Q: Which surface of the target does this binder cover?

A: The target is a bacterial mRNA interferase. The 63-residue minibinder lays two helices over its C-terminal helix and a neighboring nonpolar patch, and pairs a short strand with one of the target's.

Q: Here is the target: MERGDIFLVSLNPTSGHEQQGTRPVLIVSPGAFNRLTKTSIVLPITSGSNFARTAGFTVSLMRAGTQTTGVVRCDQPRALDIGSRRGRKLESVPAAVIDEVMAKLATILE

And the starting binder: MRSKRMEDIIEINDDLFALMAKVMLESKAKGDDKYGDGANVSDLFKKALKKAVKEFKKRKAAQ

In silico complex, binder last:
């Protein structure tokens, strides 16, 4: 599990408005972190219809050239044990997407 | 092209995740499940990012 990987994984029930437990997530933590902690820091990928509510904290995959579509929710970092959740790797994103995600994560400090 | 702010964020990235890992492992060693599987780590991320930025600025000021 490396930074930039998209995994399809079942999420724990949350207080949020998610309708199902399985969705794509983007790994943003480096592989050394993932091996050391036995978890990965991930961002959920959701439909783009909510952009007005969270517009400053999303990165669109529309022009990424990926098979996975939607928006990366940079305001919702989660720690997941993807292996125990039987997650499956879908693909890896281009480096430009990771750069944009890291920039959006920094806006959390505003 | 990357912005100057983007390059700074990338440079502090290693410190950010090292700080997060330290807190998460210390919490686990105490038997605390706060940062276990499924946890929301937004507050930890913010705190670790603040520290990493602060240390980055100290390093740049010393050069």
């Amino acid at each position: 599990m490396e930074r930039g990987d998209i995994f399809l994984v079942s999420l724990n029930p949350t207080s949020g408005h998610e309708q199902q437990g399985t969705r794509p997530v983007l790994i943003v933590s480096p592989g050394a972190f993932n091996r050391l902690t036995k978890t990965s820091i991930v961002l959920p990928i959701t439909s783009g219809s909510n952009f007005a509510r969270t517009a400053g904290f999303t990165v669109s995959l529309m022009r990424a050239g990926t098979q996975t579509t939607g928006v990366v929710r940079c305001d919702q970092p989660r720690a997941l044990d993807i292996g125990s959740r039987r997650g499956r790797k879908l693909e890896s994103v281009p480096a430009a997407v990771i750069d944009e995600v890291m920039a959006k994560l920094a806006t959390i400090l505003e | 092209m990357r912005s100057k702010r983007m390059e700074d964020i990338i440079e502090i990235n290693d410190d950010l995740f090292a700080l997060m890992a330290k807190v998460m492992l210390e919490s686990k060693a105490k038997g605390d499940d706060k940062y276990g599987d499924g946890a929301n780590v937004s507050d930890l991320f913010k705190k670790a990012l603040k520290k990493a930025v602060k240390e980055f600025k100290k390093r740049k000021a010393a050069q």

How are substitutions judged?

A: Each design is compared with the template, meaning the best design so far. All structures and outcomes are computed, not measured. Residues belong to the binder unless marked as the target's.

Q: What does D37E do to the strength of the complex?

A: Nothing notable is predicted. The longer acid keeps this loop's salt bridge to target R85 and hydrogen bond to target D81's backbone. The template keeps D37.

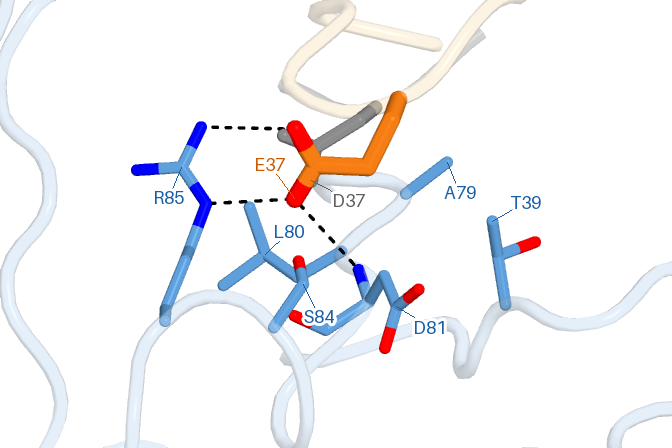
D37E is shown near target D81 and R85, with the old side chain gray, the new one orange and target residues blue. Dashes in these pictures mark polar contacts in a single prediction; the text follows the consensus of the predictions, so the two can differ.

Q: I only have budget for better binders. Does R2K, I10Y, N40L plus F45D qualify?

A: It doesn't; predicted binding goes down. Y10 gains contact with target R3, D99 and M102, but position 45 loses target L105. A charge beside that nonpolar surface may outweigh the gain.

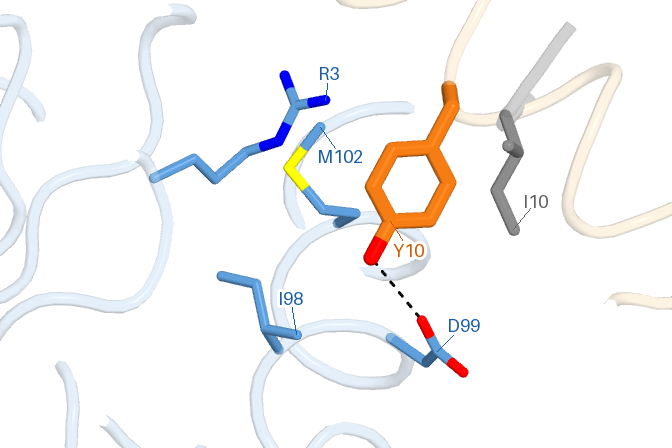
I10Y is shown near target R3, D99 and M102.

Q: Are M6K, I9F, K46M and K50V expected to increase affinity?

A: No change is expected. K6 trades packing for a salt bridge with target D99, while F9 retains target A103 and A106 but loses M102. Positions 46 and 50 keep their partners.

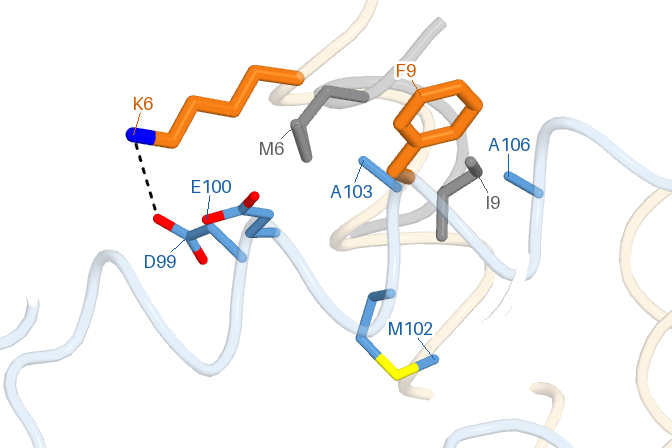
I9F and M6K appear beside target D99, A103 and A106.

Q: Could R2M, M6A, D37P and V41F cost the binder some grip?

A: Yes, the modelled grip loosens greatly, and no reliable pose emerges. Removing the salt bridges to target D99 and R85 may contribute, as may crowding where V41 meets target I41 and P77.

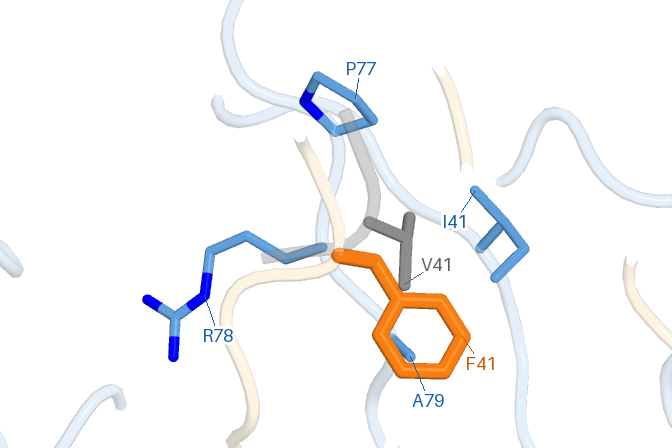
V41F is shown near target I41 and P77.

Q: What do F17I, G38Q and K46S do to the complex?

A: They are predicted to weaken it greatly, leaving the binder's placement uncertain. In the template, F17 on the first helix covers target V28, S29, P30, F33 and I41, so losing its ring is one plausible cause.

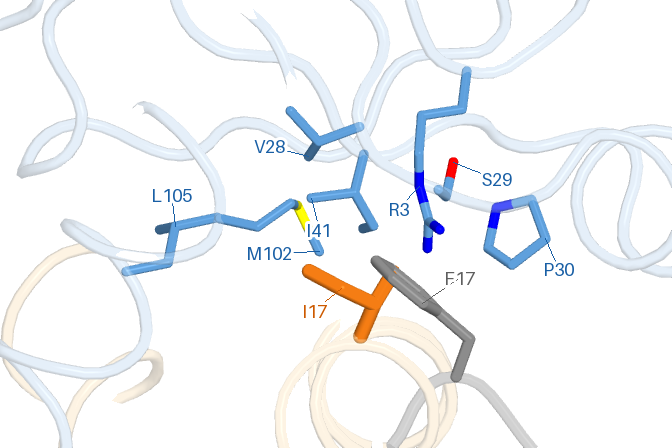
F17I appears beside target V28, P30 and I41.

Q: Does F17I with L25P and L49F earn a place in my budget?

A: No; predicted binding falls steeply, with no dependable pose. Besides removing the ring, this design puts a potentially helix-breaking proline where L25 touches target L36, and enlarges the residue facing target A106 and L109.

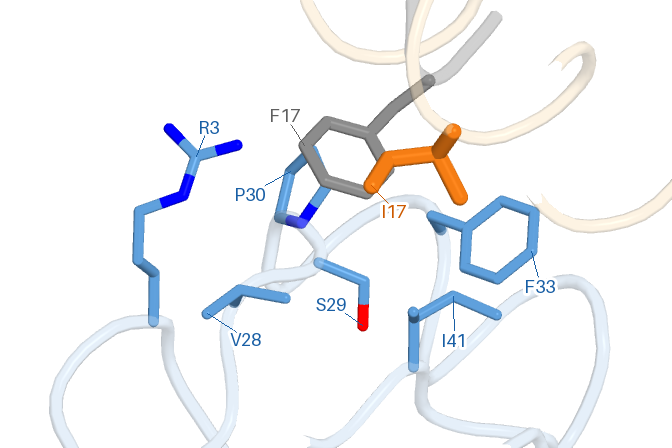
F17I is shown near target P30, F33 and I41.

Q: Is N13W expected to raise affinity?

A: No, it should stay about level. This first-helix position exchanges a hydrogen bond to target R3 for packing against target V28, V101, M102 and L105, while K46 loses target I108. The changes may cancel.

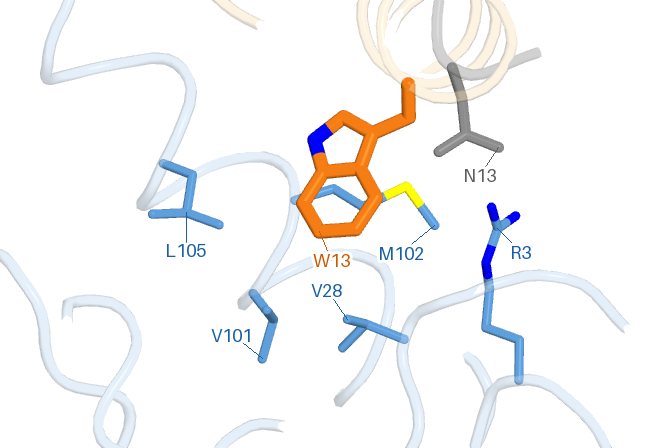
N13W appears among target R3, V28, M102 and L105.

Q: Could E7K loosen the grip?

A: No, the predicted grip stays as before. Neither side chain makes lasting contact with the target, which probably explains why reversing the charge is tolerated.

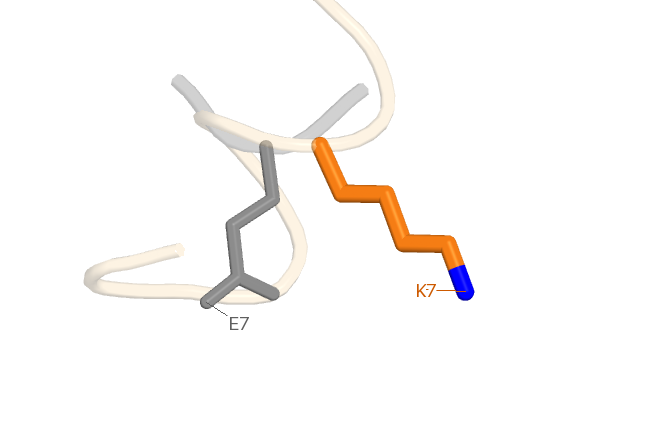
E7K is shown with no target residue close enough to draw.

Q: How do R2A, I9V, A39E and V41W affect the complex's strength?

A: They weaken it sharply in the prediction. Position 2 loses its salt bridge to target D99. The strand pairing survives, but W41 reaches target F33 while M24 loses it, suggesting that the large ring displaces existing packing.

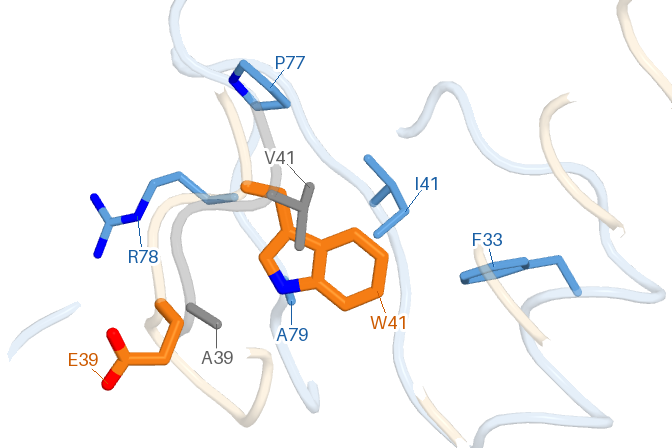
V41W and A39E appear beside target F33, P77 and A79.

Q: Does I10L, D14N plus F45M qualify for my budget?

A: It qualifies; predicted binding goes up, and this becomes the template. L10 reaches target M102, where I10 has no steady partner. N14 grazes target R3, and position 45 shifts from target L105 to P77. Better nonpolar fit is plausible, though no single substitution can be credited.

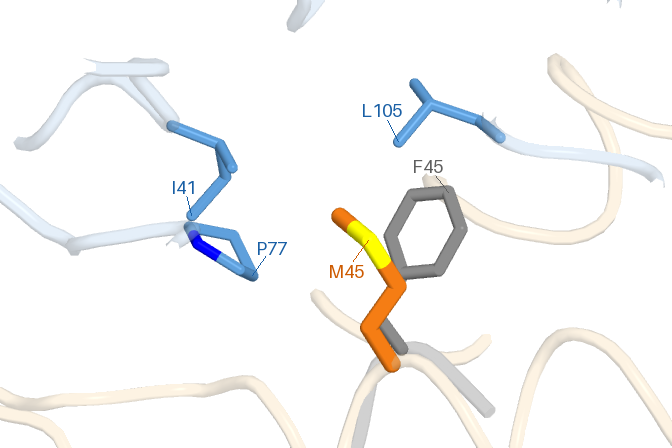
F45M is shown near target I41, P77 and L105.

Q: Should R2M, D37F, L49D and K50T increase affinity?

A: No; a large decrease is expected, with no trustworthy pose. The charges pairing with target D99 and R85 disappear, and an acid replaces the leucine against target A106 and L109. Any of these could hurt.

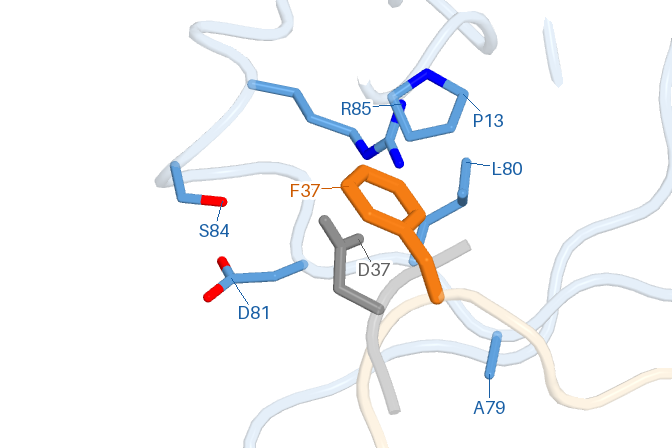
D37F, laid onto the template's pose, appears near target D81 and R85.

Q: Could M6Y, N14D, F17H and G38L cost some grip?

A: Yes, a great deal by prediction, and the binding arrangement is unresolved. Histidine may be too polar for F17's patch, and leucine may fit poorly where G38 pairs with target A79.

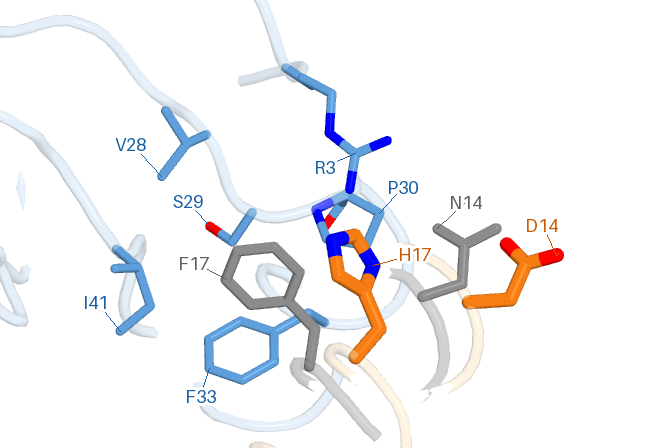
F17H and N14D, laid onto the template's pose, appear near target R3, V28 and F33.

Q: What does N13M do to the strength of the complex?

A: It is predicted to strengthen it, and joins the template. The hydrogen bond N13 now makes to target M102's backbone goes, but methionine lies against both target M102 and L105. A flexible nonpolar chain seems to fit here, whereas tryptophan's bulk may offset its packing.

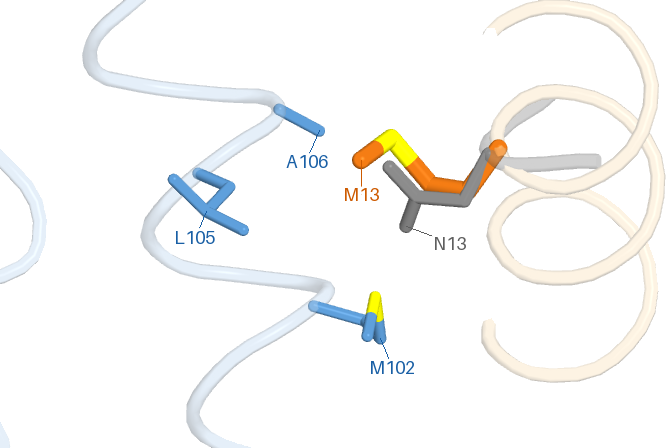
N13M is shown beside target M102, L105 and A106.

Q: Is R2K with I9R and N40D worth my budget?

A: No; computed binding goes down. K2 keeps the salt bridge, but R9 brings charge against target M102, A103 and A106, and L10 loses target M102. That may matter more than D40's reduced contact with target R78.

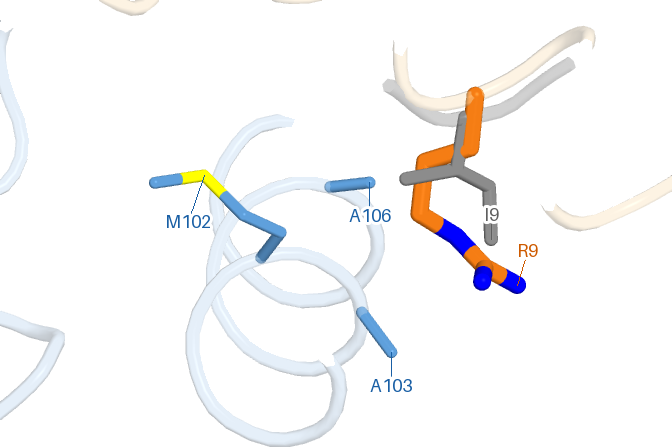
I9R appears beside target M102, A103 and A106.

Q: Is D37P alone expected to increase affinity?

A: No; a decrease is expected. Proline still touches target D81 but loses the hydrogen bond there and the salt bridge to target R85. Since glutamate preserves both and is tolerated, the acid appears to matter.

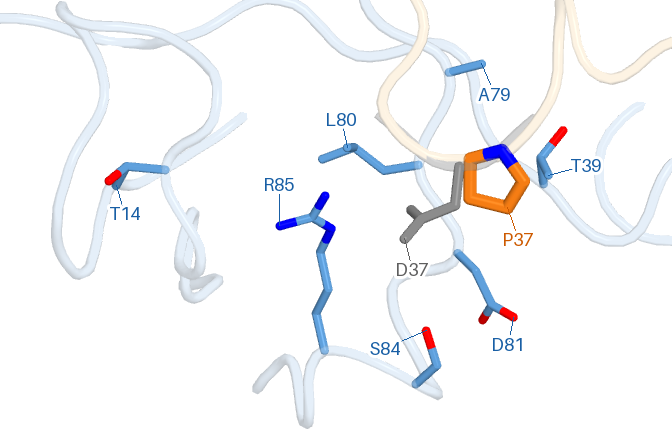
D37P is shown near target D81 and R85.

Q: Could N40D alone loosen the grip?

A: No, the modelled grip holds steady. This strand residue goes from resting on target R78 to merely brushing it, so that contact seems dispensable.

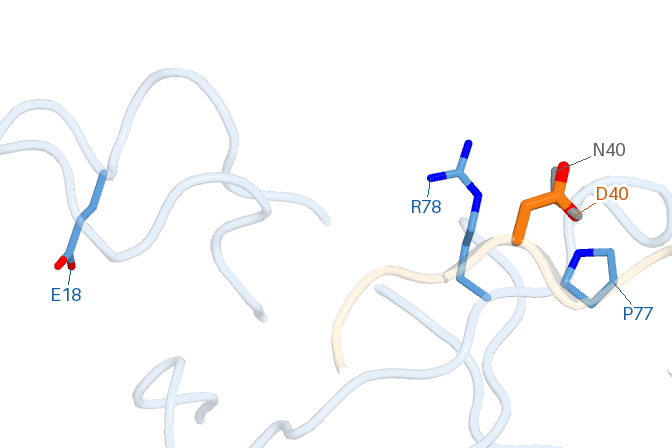
N40D appears near target P77 and R78.

Q: What do E7R, E26A, S42W and E55N do to the complex?

A: They strengthen it in the prediction, and all enter the template. On the second helix, S42 touches only target P77, whereas W42 also spans target D75, I108 and L109. K46 gains hydrogen bonds to the backbone of target L109 and E110. The other substitutions make no steady contact, so the new packing is a plausible explanation, but W42 is not assessed alone.

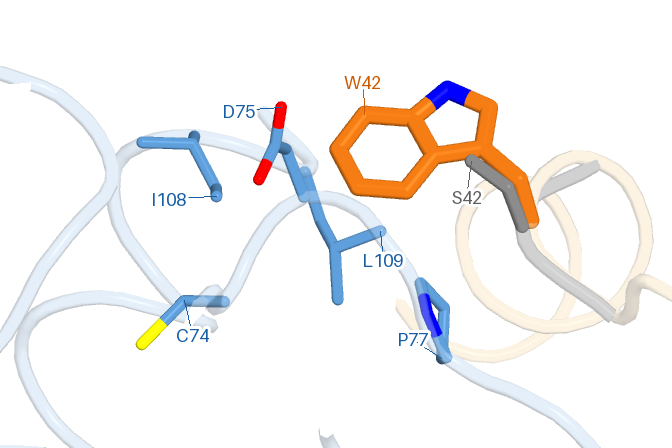
S42W is shown among target D75, P77, I108 and L109.

Q: Does M13D qualify as an improvement?

A: It doesn't; predicted binding drops sharply. Aspartate gains a salt bridge to target R3 but gives up target L105 and A106, and L10 loses target M102. The ion pair apparently cannot repay the cost of putting charge in a nonpolar site.

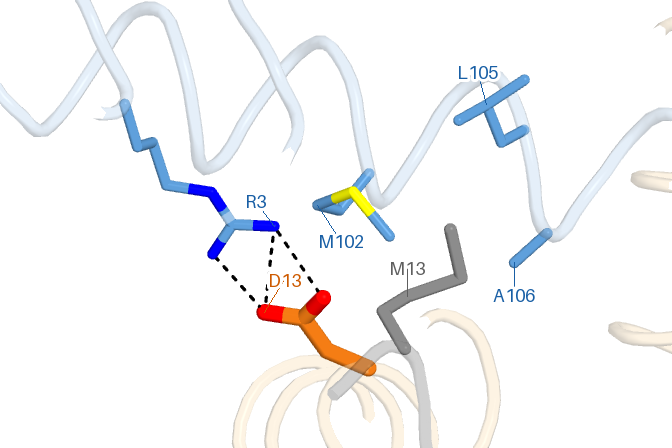
M13D appears near target R3, M102, L105 and A106.

Q: Are M13W, G38Q, A39I and M45L expected to raise affinity?

A: No; a decrease is expected. W13 adds target L109, Q38 adds contacts including target L80 and R85, and positions 39 and 45 keep their partners. Meanwhile I9 loses target M102, and hydrogen bonds to target R3 and E110 disappear. These mixed changes don't clearly explain the decline.

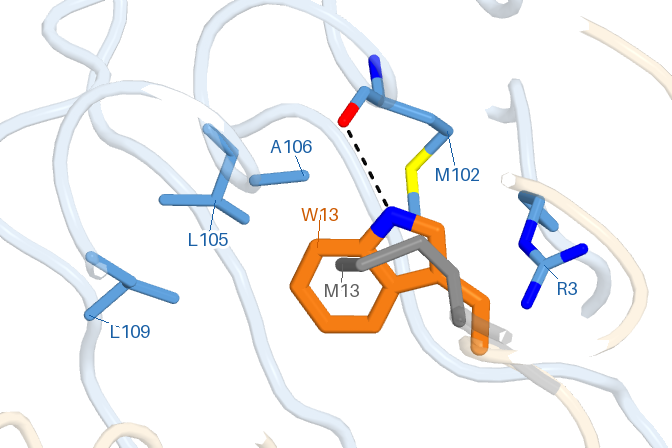
M13W is shown beside target M102, L105, A106 and L109.

Q: Which design comes out best overall?

A: The one carrying E7R, I10L, N13M, D14N, E26A, S42W, F45M and E55N. It is predicted to bind far better than the start, with a confidently modelled interface.

Its sequence is: MRSKRMRDILEIMNDLFALMAKVMLASKAKGDDKYGDGANVWDLMKKALKKAVKNFKKRKAAQ

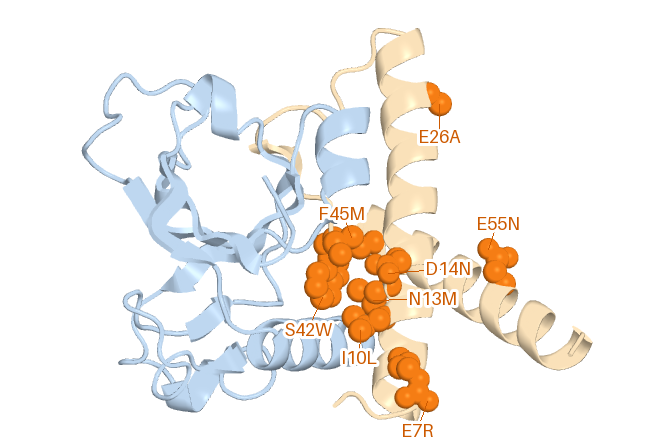
The final complex shows the target in pale blue and the binder in pale orange, with side chains that differ from the start as orange spheres.

Q: What does this target want from a binder?

A: The predictions favor nonpolar coverage of the target's C-terminal helix, from M102 to L109, and of nearby target P77. The binder supplies it through I9, L10, M13, W42, M45 and L49, with flexible methionine at 13 the clearest single gain. They also favor an acid at 37 facing target R85.

The best design keeps aromatic F17 on the patch around target F33, compact V41, G38 and A39 pairing with target A79, and a positive residue at 2 beside target D99, although evidence for these comes only from combined substitutions.

The predictions argue against aspartate at 13 and proline at 37 and, less certainly, against charge at 9, 45 or 49, large rings at 41, and replacing F17 or G38. Extra contacts seem to help only when the side chain suits its surroundings.